A nanobody binding this site on the lipocalin-like domain-containing protein from Stigmatella faces a mixed surface. The target's strands present aromatic and aliphatic side chains among polar and charged ones, so the binder has to cover greasy patches without leaving polar groups buried and unpaired. Nothing here is assayed: all structures and effects on binding are computed predictions.

Target sequence: MMSMRSTLLSSSLAWVCCAALLATGCGDDESETPSSPPPSELKGDWKYGTASFTNFFGDQGEYIGSGGGTAVYFDFNEDGTFKQQVYFNIRNGYCVTQSWTEMTGTATFDATTFTTYVTKGRYKASDTCNSSFNFDRSMTEQERKTNSSAHLWTIGKNEINPDDPKTYLKIRKSPSQAWDYFLRP

Starting nanobody: EVQLVESGGGLVQPGGSLRLSCAASGFPFGFISMSWVRQAPGKGLEWVATIYGNSGSTDYVDSVKGRFTISRDNAKKSLYLQMNSLRAEDTAVYYCAATPFSGAPPLSGLLYRGQGTLVTVSS

Predicted structure:
Amino acid sequence: MMSMRSTLLSSSLAWVCCAALLATGCGDDESETPSSPPPSELKGDWKYGTASFTNFFGDQGEYIGSGGGTAVYFDFNEDGTFKQQVYFNIRNGYCVTQSWTEMTGTATFDATTFTTYVTKGRYKASDTCNSSFNFDRSMTEQERKTNSSAHLWTIGKNEINPDDPKTYLKIRKSPSQAWDYFLRP
Amino acid sequence: EVQLVESGGGLVQPGGSLRLSCAASGFPFGFISMSWVRQAPGKGLEWVATIYGNSGSTDYVDSVKGRFTISRDNAKKSLYLQMNSLRAEDTAVYYCAATPFSGAPPLSGLLYRGQGTLVTVSS
């Protein structure tokens, strides 16, 4: 059975993959990536950083909010999809450079690791003084693959400040690295 | 505030090696892609290498593949460039940079870079 999303194939190029008969979707860059439901303790939204805003990449493409600084956002959905956003703001004198990255796709989870598989991504940057730093574009296929990654995770308390009563999602790339600490927004 | 401080440059003969370091602070280092860029005397900026914030994957300009290795230590918030088999054309001021993207970007997308460290490859 063919996917509803079929690639338009030129007969001269392709067809090795296509016609008669069968079989798997050909050249479909939205082909299935690994997906599983998140653990219940991980499901939903998590945020690192102090930036205060609600729509980095709203439907109108506008930046909403005046919070400078940095933020990393994860949203792990019950259906095995995810969203990740990275916001980064640098003040250089009177000039402010801002960067937004947004990624969506699927994720898989086990007790110590989650792995993201990016199927759609967007880079955006702007500078208040030098418009040659401005851009807004989709990730290429290679960039989506490169931004797909595994993370070590656990839920727990702040190991640096024992007086902190909050419970955090803690993420790192290897056991030898410090945790990055995320809270529910 | 964001700070990036490069070190490790110097004078070296062709075929030699240097290791550059970049100390970073003021941002969530483990999630931000980091790059080395360089500026040869009388030339514009050239992208050298990137290590991705999410995956830790790396990418290099063709002229340094196999000779240079970018790496990071997220616990120390440090970025490194190991440069082996150095050539005269590698002479440049080297900068570390926080960047929103990978590959051979238009350098207009660089968000922040340090003051640089000079590498001179000369007999």
């Amino acid at each position: 059975m063919m996917s509803m999303r079929s690639t338009l194939l030129s007969s001269s190029l392709a067809w090795v993959c296509c016609a008669a008969l069968l079989a798997t979707g050909c050249g479909d860059d939205e082909s299935e990536t690994p997906s599983s439901p998140p653990p219940s303790e991980l499901k939903g939204d998590w945020k690192y950083g102090t930036a205060s805003f609600t729509n980095f990449f709203g439907d109108q493409g506008e930046y909403i909010g005046s919070g400078g600084g940095t933020a990393v956002y994860f949203d792990f959905n019950e259906d095995g999809t995810f969203k990740q956003q990275v916001y980064f703001n640098i003040r250089n004198g009177y000039c402010v450079t801002q960067s937004w990255t947004e990624m969506t796709g699927t994720a898989t989870f086990d007790a110590t690791t989650f792995t993201t598989y990016v199927t759609k991504g967007r880079y955006k940057a702007s500078d208040t003084c030098n418009s040659s730093f401005n851009f807004d574009r989709s990730m290429t296929e290679q960039e989506r693959k490169t931004n797909s990654s595994a993370h070590l995770w656990t839920i727990g308390k702040n190991e640096i400040n024992p007086d902190d009563p909050k419970t955090y999602l803690k993420i790192r790339k290897s056991p030898s690295q410090a945790w990055d600490y995320f809270l529910r927004p | 505030e964001v700070q990036l401080v490069e070190s490790g440059g110097g004078l070296v003969q062709p075929g030699g090696s240097l290791r550059l370091s970049c100390a970073a602070s003021g941002f969530p280092f483990g999630f931000i892609s980091m790059s080395w860029v360089r500026q040869a005397p009388g030339k514009g900026l050239e992208w050298v290498a990137t290590i991705y914030g999410n995956s830790g994957s790396t990418d290099y300009v063709d002229s340094v593949k196999g000779r240079f290795t970018i790496s990071r230590d997220n616990a120390k918030k440090s970025l490194y460039l190991q440069m082996n088999s150095l050539r005269a054309e590698d002479t440049a001021v080297y900068y570390c940079a926080a960047t929103p993207f990978s590959g051979a970007p238009p350098l207009s997308g660089l968000l922040y870079r340090g003051q640089g460290t000079l590498v001179t490859v000369s007999s």

Numbering is sequential along each chain and follows no antibody scheme. Each trial is compared with the parent sequence, the best design up to that point.

Trial 1. Looking at Phe31Tyr + Asn54Gly + Ser108Asp, the predicted binding verdict is unfavorable. In the parent, CDR1 Phe31 rests against target Val72, Phe74, Asp180 and Phe182, the side chain of CDR2 Asn54 hydrogen-bonds to target Gln84, and CDR3 Ser108 grazes target Phe133. Glycine cannot make that side-chain bond, but the variant has no reliable modelled placement, so the cause stays open. The parent stands.

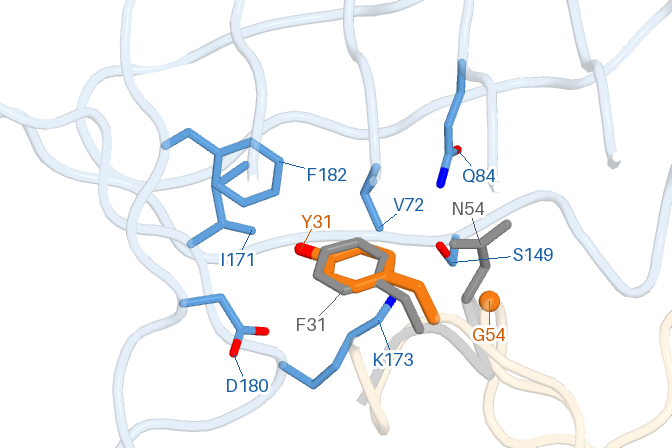
Phe31Tyr and Asn54Gly, with old side chains gray and new ones orange, beside target Val72, Gln84, Ser149, Lys173 and Phe182 in blue. The close-ups each come from a single predicted structure, whose polar contacts are dashed; the description keeps to bonds found in a majority of the models.

Trial 2. Entry for Pro100Ile + Phe101Leu + Ser102Ala; relative to the parent sequence, predicted binding improves greatly. In CDR3, Ile100 keeps proline's contact with target Ser99 and adds Tyr123. Leu101 retains target Tyr123 but loses Phe135, and Ala102 gives up serine's faint contacts. Binder Pro106 now meets target Ser132 and Phe133. Replacing the rigid proline may help the loop settle, though no change is isolated. All three carry forward.

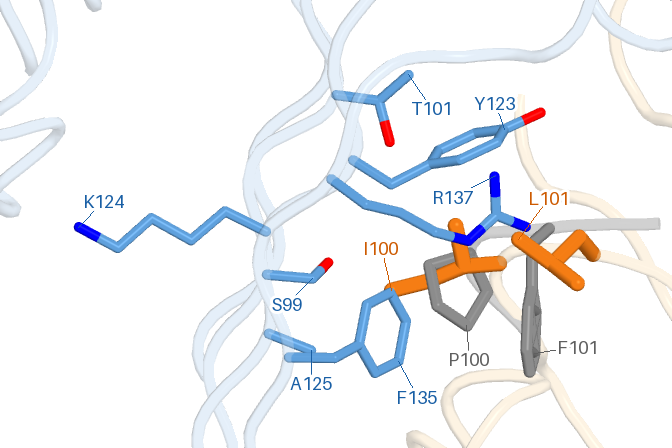
Pro100Ile and Phe101Leu beside target Ser99, Tyr123 and Phe135.

Trial 3. With Ile32Leu + Leu110Trp, the binder's modelled hold on the target loosens sharply. The parent's Ile32 lies against target Phe88, and its Leu110 against target Phe133. Altered branching or added bulk could disturb these contacts, but the variant's structure is too uncertain to tell. Neither change is kept.

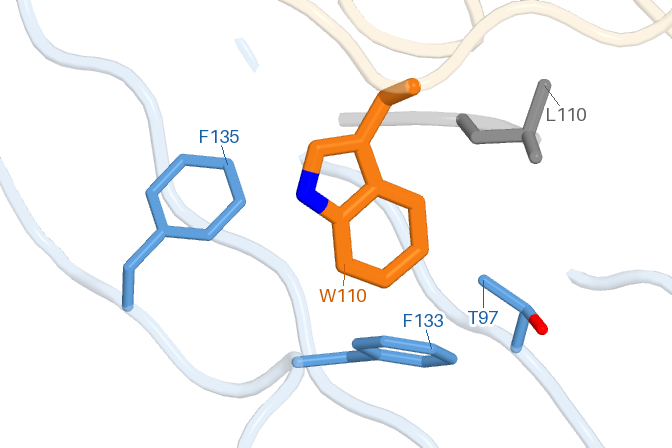
Leu110Trp beside target Thr97, Phe133 and Phe135.

Trial 4. For Ile100Pro + Leu101Tyr, the computed verdict is unfavorable. Pro100 gains target Phe88 and a backbone hydrogen bond to Ser99, while Tyr101 moves onto target Phe135. The binder shifts, and both positions let go of target Tyr123, a plausible source of the loss. The parent stays.

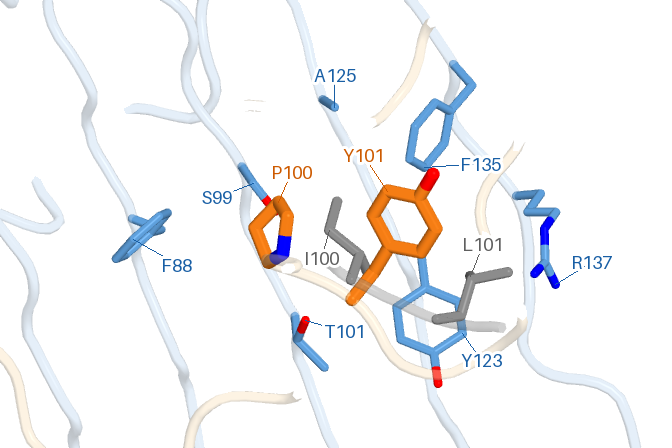
Ile100Pro and Leu101Tyr near target Phe88, Ser99, Tyr123 and Phe135.

Trial 5. Entry for Asn54Gly + Leu107Ala; against the parent sequence, predicted binding deteriorates. Asn54 hydrogen-bonds to target Gln84 and the Asn147 backbone, and uses its own backbone to bond to target Ser149 and Lys173. Glycine keeps only the Lys173 link, and the binder moves. Since Leu107 merely brushes target Phe135 in the parent, the lost polar network seems the likelier cause. Both changes are dropped.

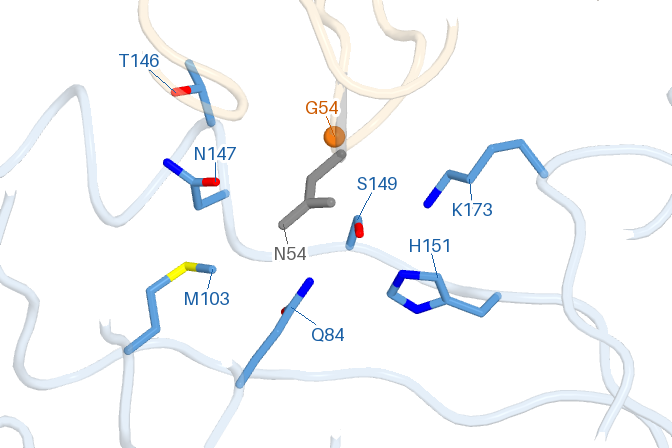
Asn54Gly among target Gln84, Asn147, Ser149 and Lys173.

Trial 6. With Leu107Lys + Leu110Trp, the predicted hold loosens. Trp110 spreads beyond leucine's contact with target Phe133 to Thr97, Ala125 and Phe135, while Lys107 finds no lasting partner. As the binder shifts, Ile100 trades its packing against target Ser99 and Tyr123 for Phe88 and Ile90. Wider contact at one position may come at the expense of fit elsewhere. The parent is retained.

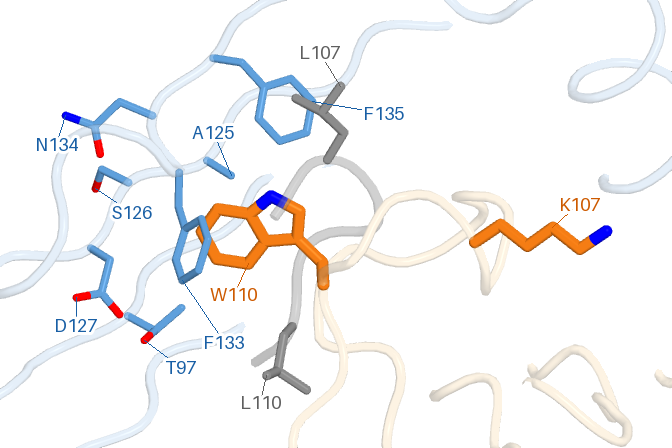
Leu110Trp and Leu107Lys near target Thr97, Ala125, Phe133 and Phe135.

Trial 7. Looking at Leu107Lys + Leu111Trp, the modelled verdict is strongly unfavorable. The parent's Leu111 sits against target Phe88 and Ser99, whereas neither new side chain engages steadily. The binder repositions, and its Ser55 loses a hydrogen bond to the backbone of target Thr146. The indole may be too bulky for leucine's place. Nothing carries forward.

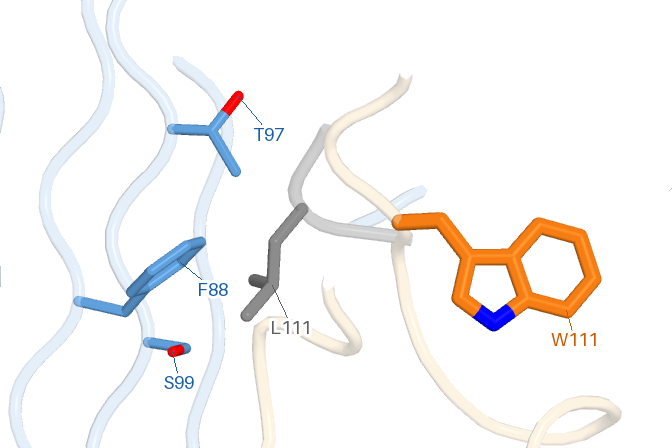
Leu111Trp beside target Phe88, Thr97 and Ser99.

Trial 8. Entry for Phe31Tyr + Asn54Gly; computed binding deteriorates relative to the parent sequence. Tyr31 preserves phenylalanine's contacts and adds target Tyr48, while Gly54 again bonds only to target Lys173. The missing asparagine bonds could explain the result, although a cost for burying the tyrosine hydroxyl cannot be excluded. The parent stands.

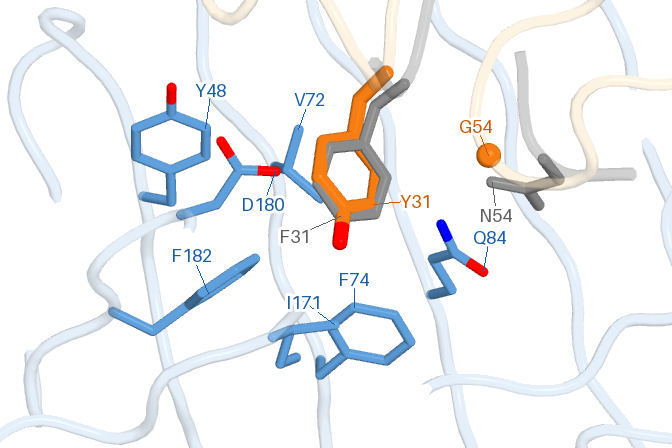
Phe31Tyr and Asn54Gly near target Tyr48, Val72, Phe74 and Gln84.

Trial 9. With Asn54Trp + Leu101Phe, the binder's predicted hold tightens. Trp54 replaces the polar network with packing against target Phe74, Gln84, His151 and Ile171, plus a backbone hydrogen bond to His151. Phe101 extends from target Tyr123 to Phe135 and Arg137, neighbors chemically suited to a flat ring. Binder Ser57 also gains a bond to the backbone of target Thr146. Either change could drive the gain, and both enter the parent sequence.

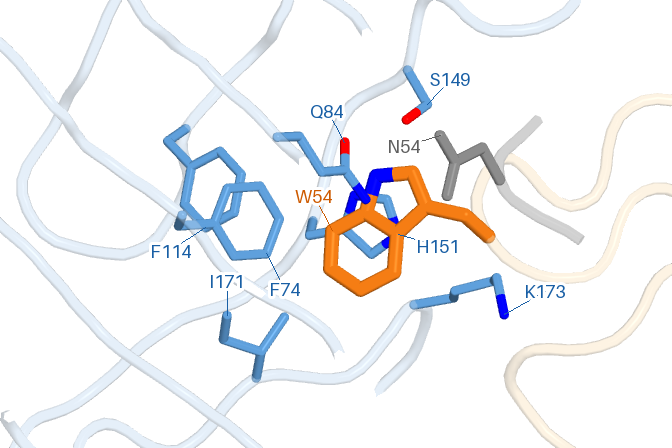
Asn54Trp among target Phe74, Gln84, His151 and Ile171.

Trial 10. For Ser57Leu + Leu111Ile, the predicted verdict is strongly unfavorable. Leu57 still touches target Thr146 but has no hydroxyl to bond with its backbone. Ile111 leaves target Phe88 and Ile90 for Thr97, suggesting that shape matters here as well as hydrophobicity. The two losses cannot be separated, and the pair is dropped.

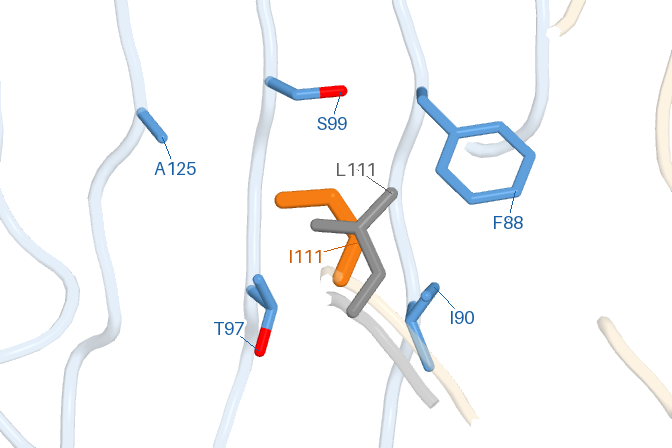
Leu111Ile beside target Phe88, Ile90 and Thr97.

Trial 11. Entry for Gly56Lys + Leu107Thr; compared with the parent sequence, modelled binding deteriorates severely. Neither original residue has a steady target partner, and the variant cannot be placed with confidence, so contacts do not explain this result. The parent stays.

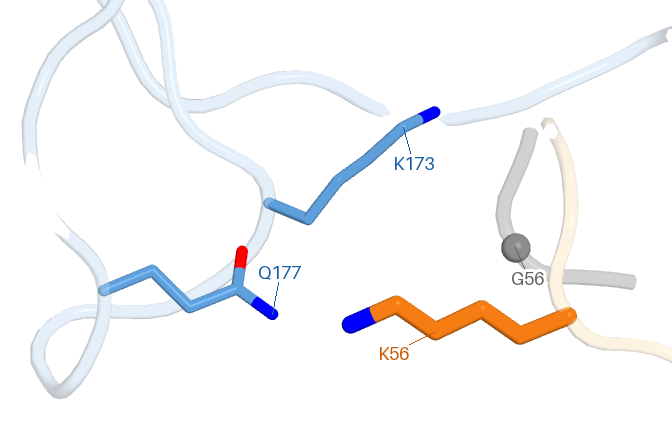
Gly56Lys near target Lys173 and Gln177.

Trial 12. With Ile32Trp + Ser55Gly, the computed hold loosens greatly. The parent's Ile32 contacts target Phe88, while its Ser55 bonds to target Thr146 and leans on Asn147. No dependable complex emerges for the variant, so crowding by tryptophan and loss of the serine hydroxyl are only possibilities. Neither change is kept.

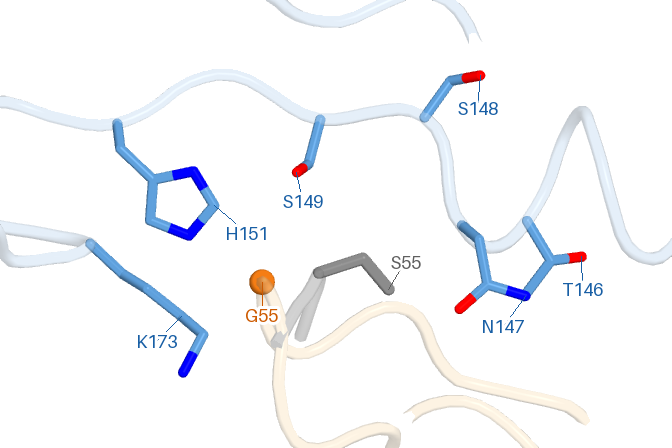
Ser55Gly, overlaid on the parent's pose, near target Thr146, Asn147 and Ser149.

Trial 13. Looking at Ile32Leu + Trp54Tyr + Ser55Arg, the predicted verdict is strongly unfavorable. The changes replace the binder's partners for target Phe88, His151 and Thr146 at once, and the new arrangement is unresolved. As in trials 3 and 12, that uncertainty accompanies replacement of Ile32, which casts suspicion on this position without isolating it. The parent is retained.

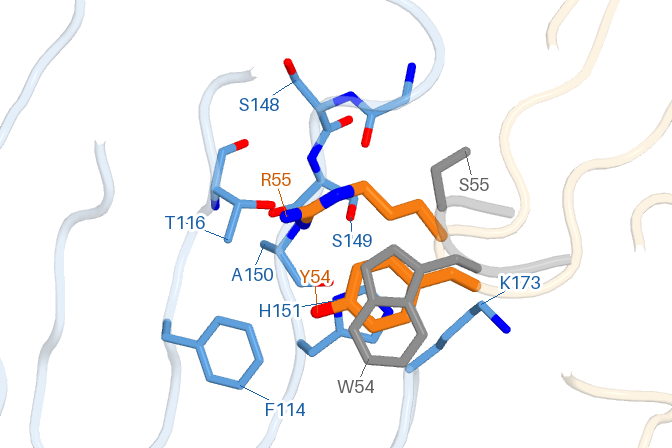
Trp54Tyr and Ser55Arg, overlaid on the parent's pose, near target Asn147, Ser149, His151 and Lys173.

Trial 14. Entry for Pro28Thr + Ser55Thr + Phe101Tyr; predicted binding falls far below that of the parent sequence. Thr28 keeps proline's contact with target Thr70. Thr55 touches target Asn147 and Ser149 but lacks the Thr146 bond. Tyr101 leaves target Tyr123, Phe135 and Arg137 and only skims Glu143. Binder Trp54 and Ser57 also lose hydrogen bonds, so the damage probably spans CDR2 and CDR3. Nothing carries forward.

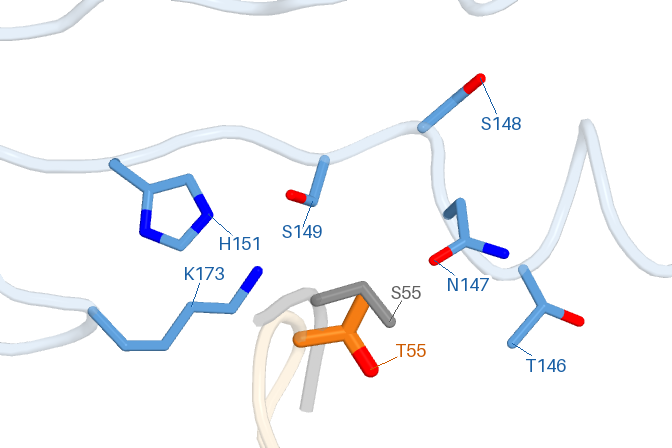
Ser55Thr beside target Thr146, Asn147 and Ser149.

Trial 15. With Phe31Tyr + Trp54Gly, the modelled hold loosens. Tyr31 stays on target Val72 and Asp180, exchanging Tyr48 for Phe74 and Phe182. Gly54 forfeits all of tryptophan's packing and makes just a backbone bond to target Lys173. Glycine seems to leave this site underfilled, though it is never tested alone. The parent stands.

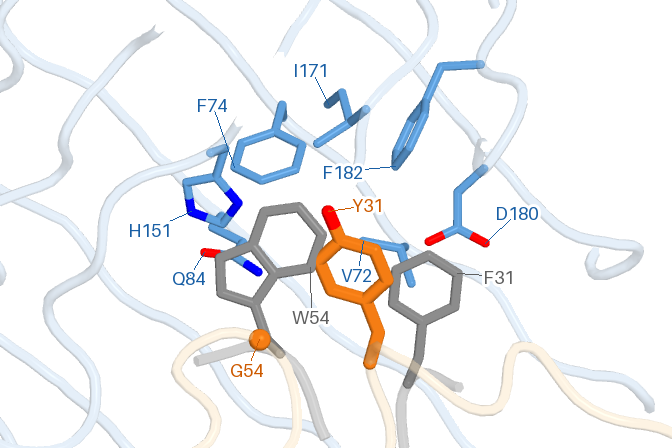
Phe31Tyr and Trp54Gly near target Val72, Phe74, Gln84 and His151.

Trial 16. For Gly53Ala + Ile100Leu, the computed verdict is strongly unfavorable. Ala53 adds only a glancing contact with target Lys173. Leu100 leaves isoleucine's seat on target Ser99, Tyr123 and Phe135 for Ile90 and a backbone bond to Ser99. The binder shifts, breaking its Trp54 bond to target His151. Either the different branching or the new methyl could be responsible, and both changes are dropped.

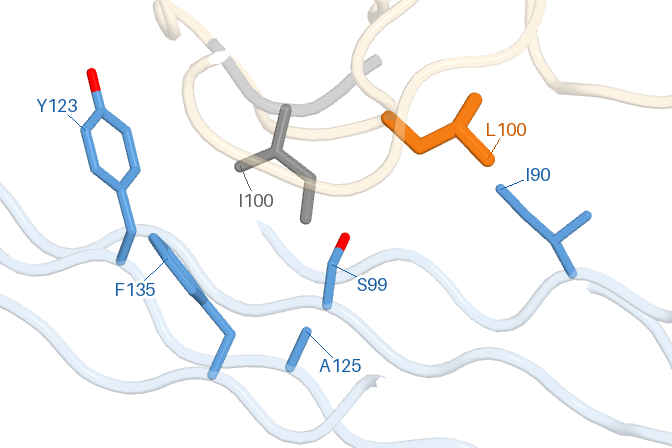
Ile100Leu among target Ile90, Ser99, Tyr123 and Phe135.

Trial 17. Entry for Gly53Pro + Phe101Tyr + Tyr112His; relative to the parent sequence, predicted binding deteriorates. Tyr101 keeps target Tyr123 and Phe135 but loses Arg137. His112 retains target Ile90 and turns the contact with Asn92 into a hydrogen bond. Pro53 scarcely reaches target Lys173 but may constrain CDR2, since the binder shifts and Trp54 loses target Phe74, Gln84 and its His151 bond. The parent stays.

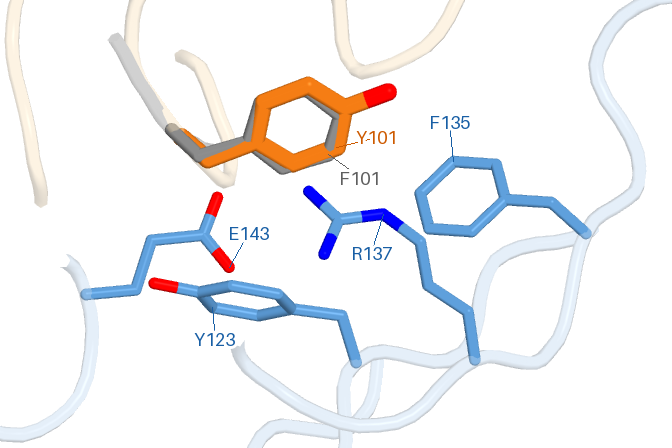
Phe101Tyr beside target Tyr123, Phe135, Arg137 and Glu143.

Trial 18. With Trp54Asn + Ser108Glu, the predicted hold tightens. Asn54 exchanges tryptophan's packing for its earlier bonds to target Gln84, Asn147, Ser149 and Lys173. Glu108 lightly touches target Phe133 and Phe135, where serine has no steady contact, and shows no salt bridge. The binder resettles, bringing its Phe27 onto target Thr70 and Phe88, and its Pro28 onto target Tyr48. The restored bonds and CDR1 packing may account for the gain, but glutamate's share is unknown. Both changes are kept.

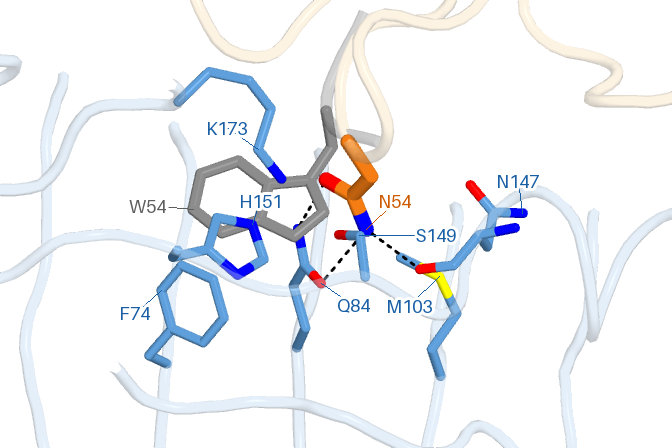
Trp54Asn among target Gln84, Asn147, Ser149, His151 and Lys173.

The trial 18 design is the best overall, differing from the start by Pro100Ile + Ser102Ala + Ser108Glu. It is predicted to bind far better than the starting nanobody, and its interface is modelled with confidence.

Final nanobody: EVQLVESGGGLVQPGGSLRLSCAASGFPFGFISMSWVRQAPGKGLEWVATIYGNSGSTDYVDSVKGRFTISRDNAKKSLYLQMNSLRAEDTAVYYCAATIFAGAPPLEGLLYRGQGTLVTVSS

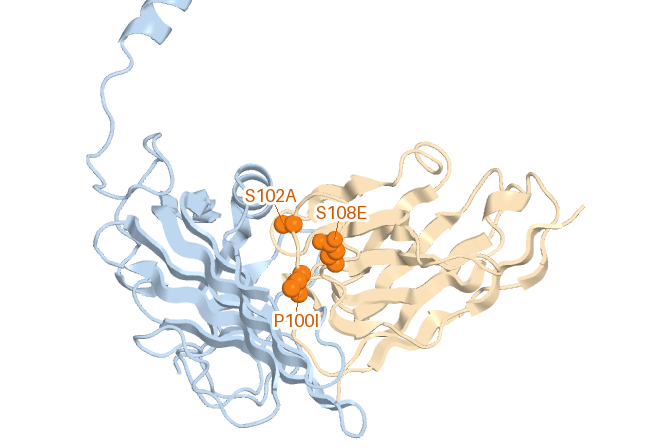
The final complex, with the target pale blue, the binder pale orange and side chains that differ from the start as orange spheres.

The predictions favor a binder that covers target Phe88 and Ile90 with hydrophobic side chains, here Val2, Phe27, Ile32, Leu111 and Tyr112. Binder Pro28 and the ring of Phe31 extend that cover across target Tyr48, Val72, Phe74 and Phe182. In CDR3, the favored combination is branched Ile100, aromatic Phe101 and small Ala102, gathered around target Tyr123, Phe135, Arg137 and Thr146, with the binder's backbone bonding to Tyr123. In CDR2, the preference is for compact hydrogen-bonding residues: Asn54 for target Gln84 and Asn147, and Ser55 for the backbone of target Thr146. Tryptophan is also accommodated at binder position 54.

The predictions disfavor binders with glycine at 54, tyrosine at 31 or 101, tryptophan at 110, or replacements for Ile32, Gly53, Ser55, Ile100 and Leu111, even swaps between leucine and isoleucine. Variants replacing Gly56, Ser57 or Leu107 also fare worse. Each of these changes comes in combination with others, so the warnings are patterns across variants and do not establish the effect of any single residue.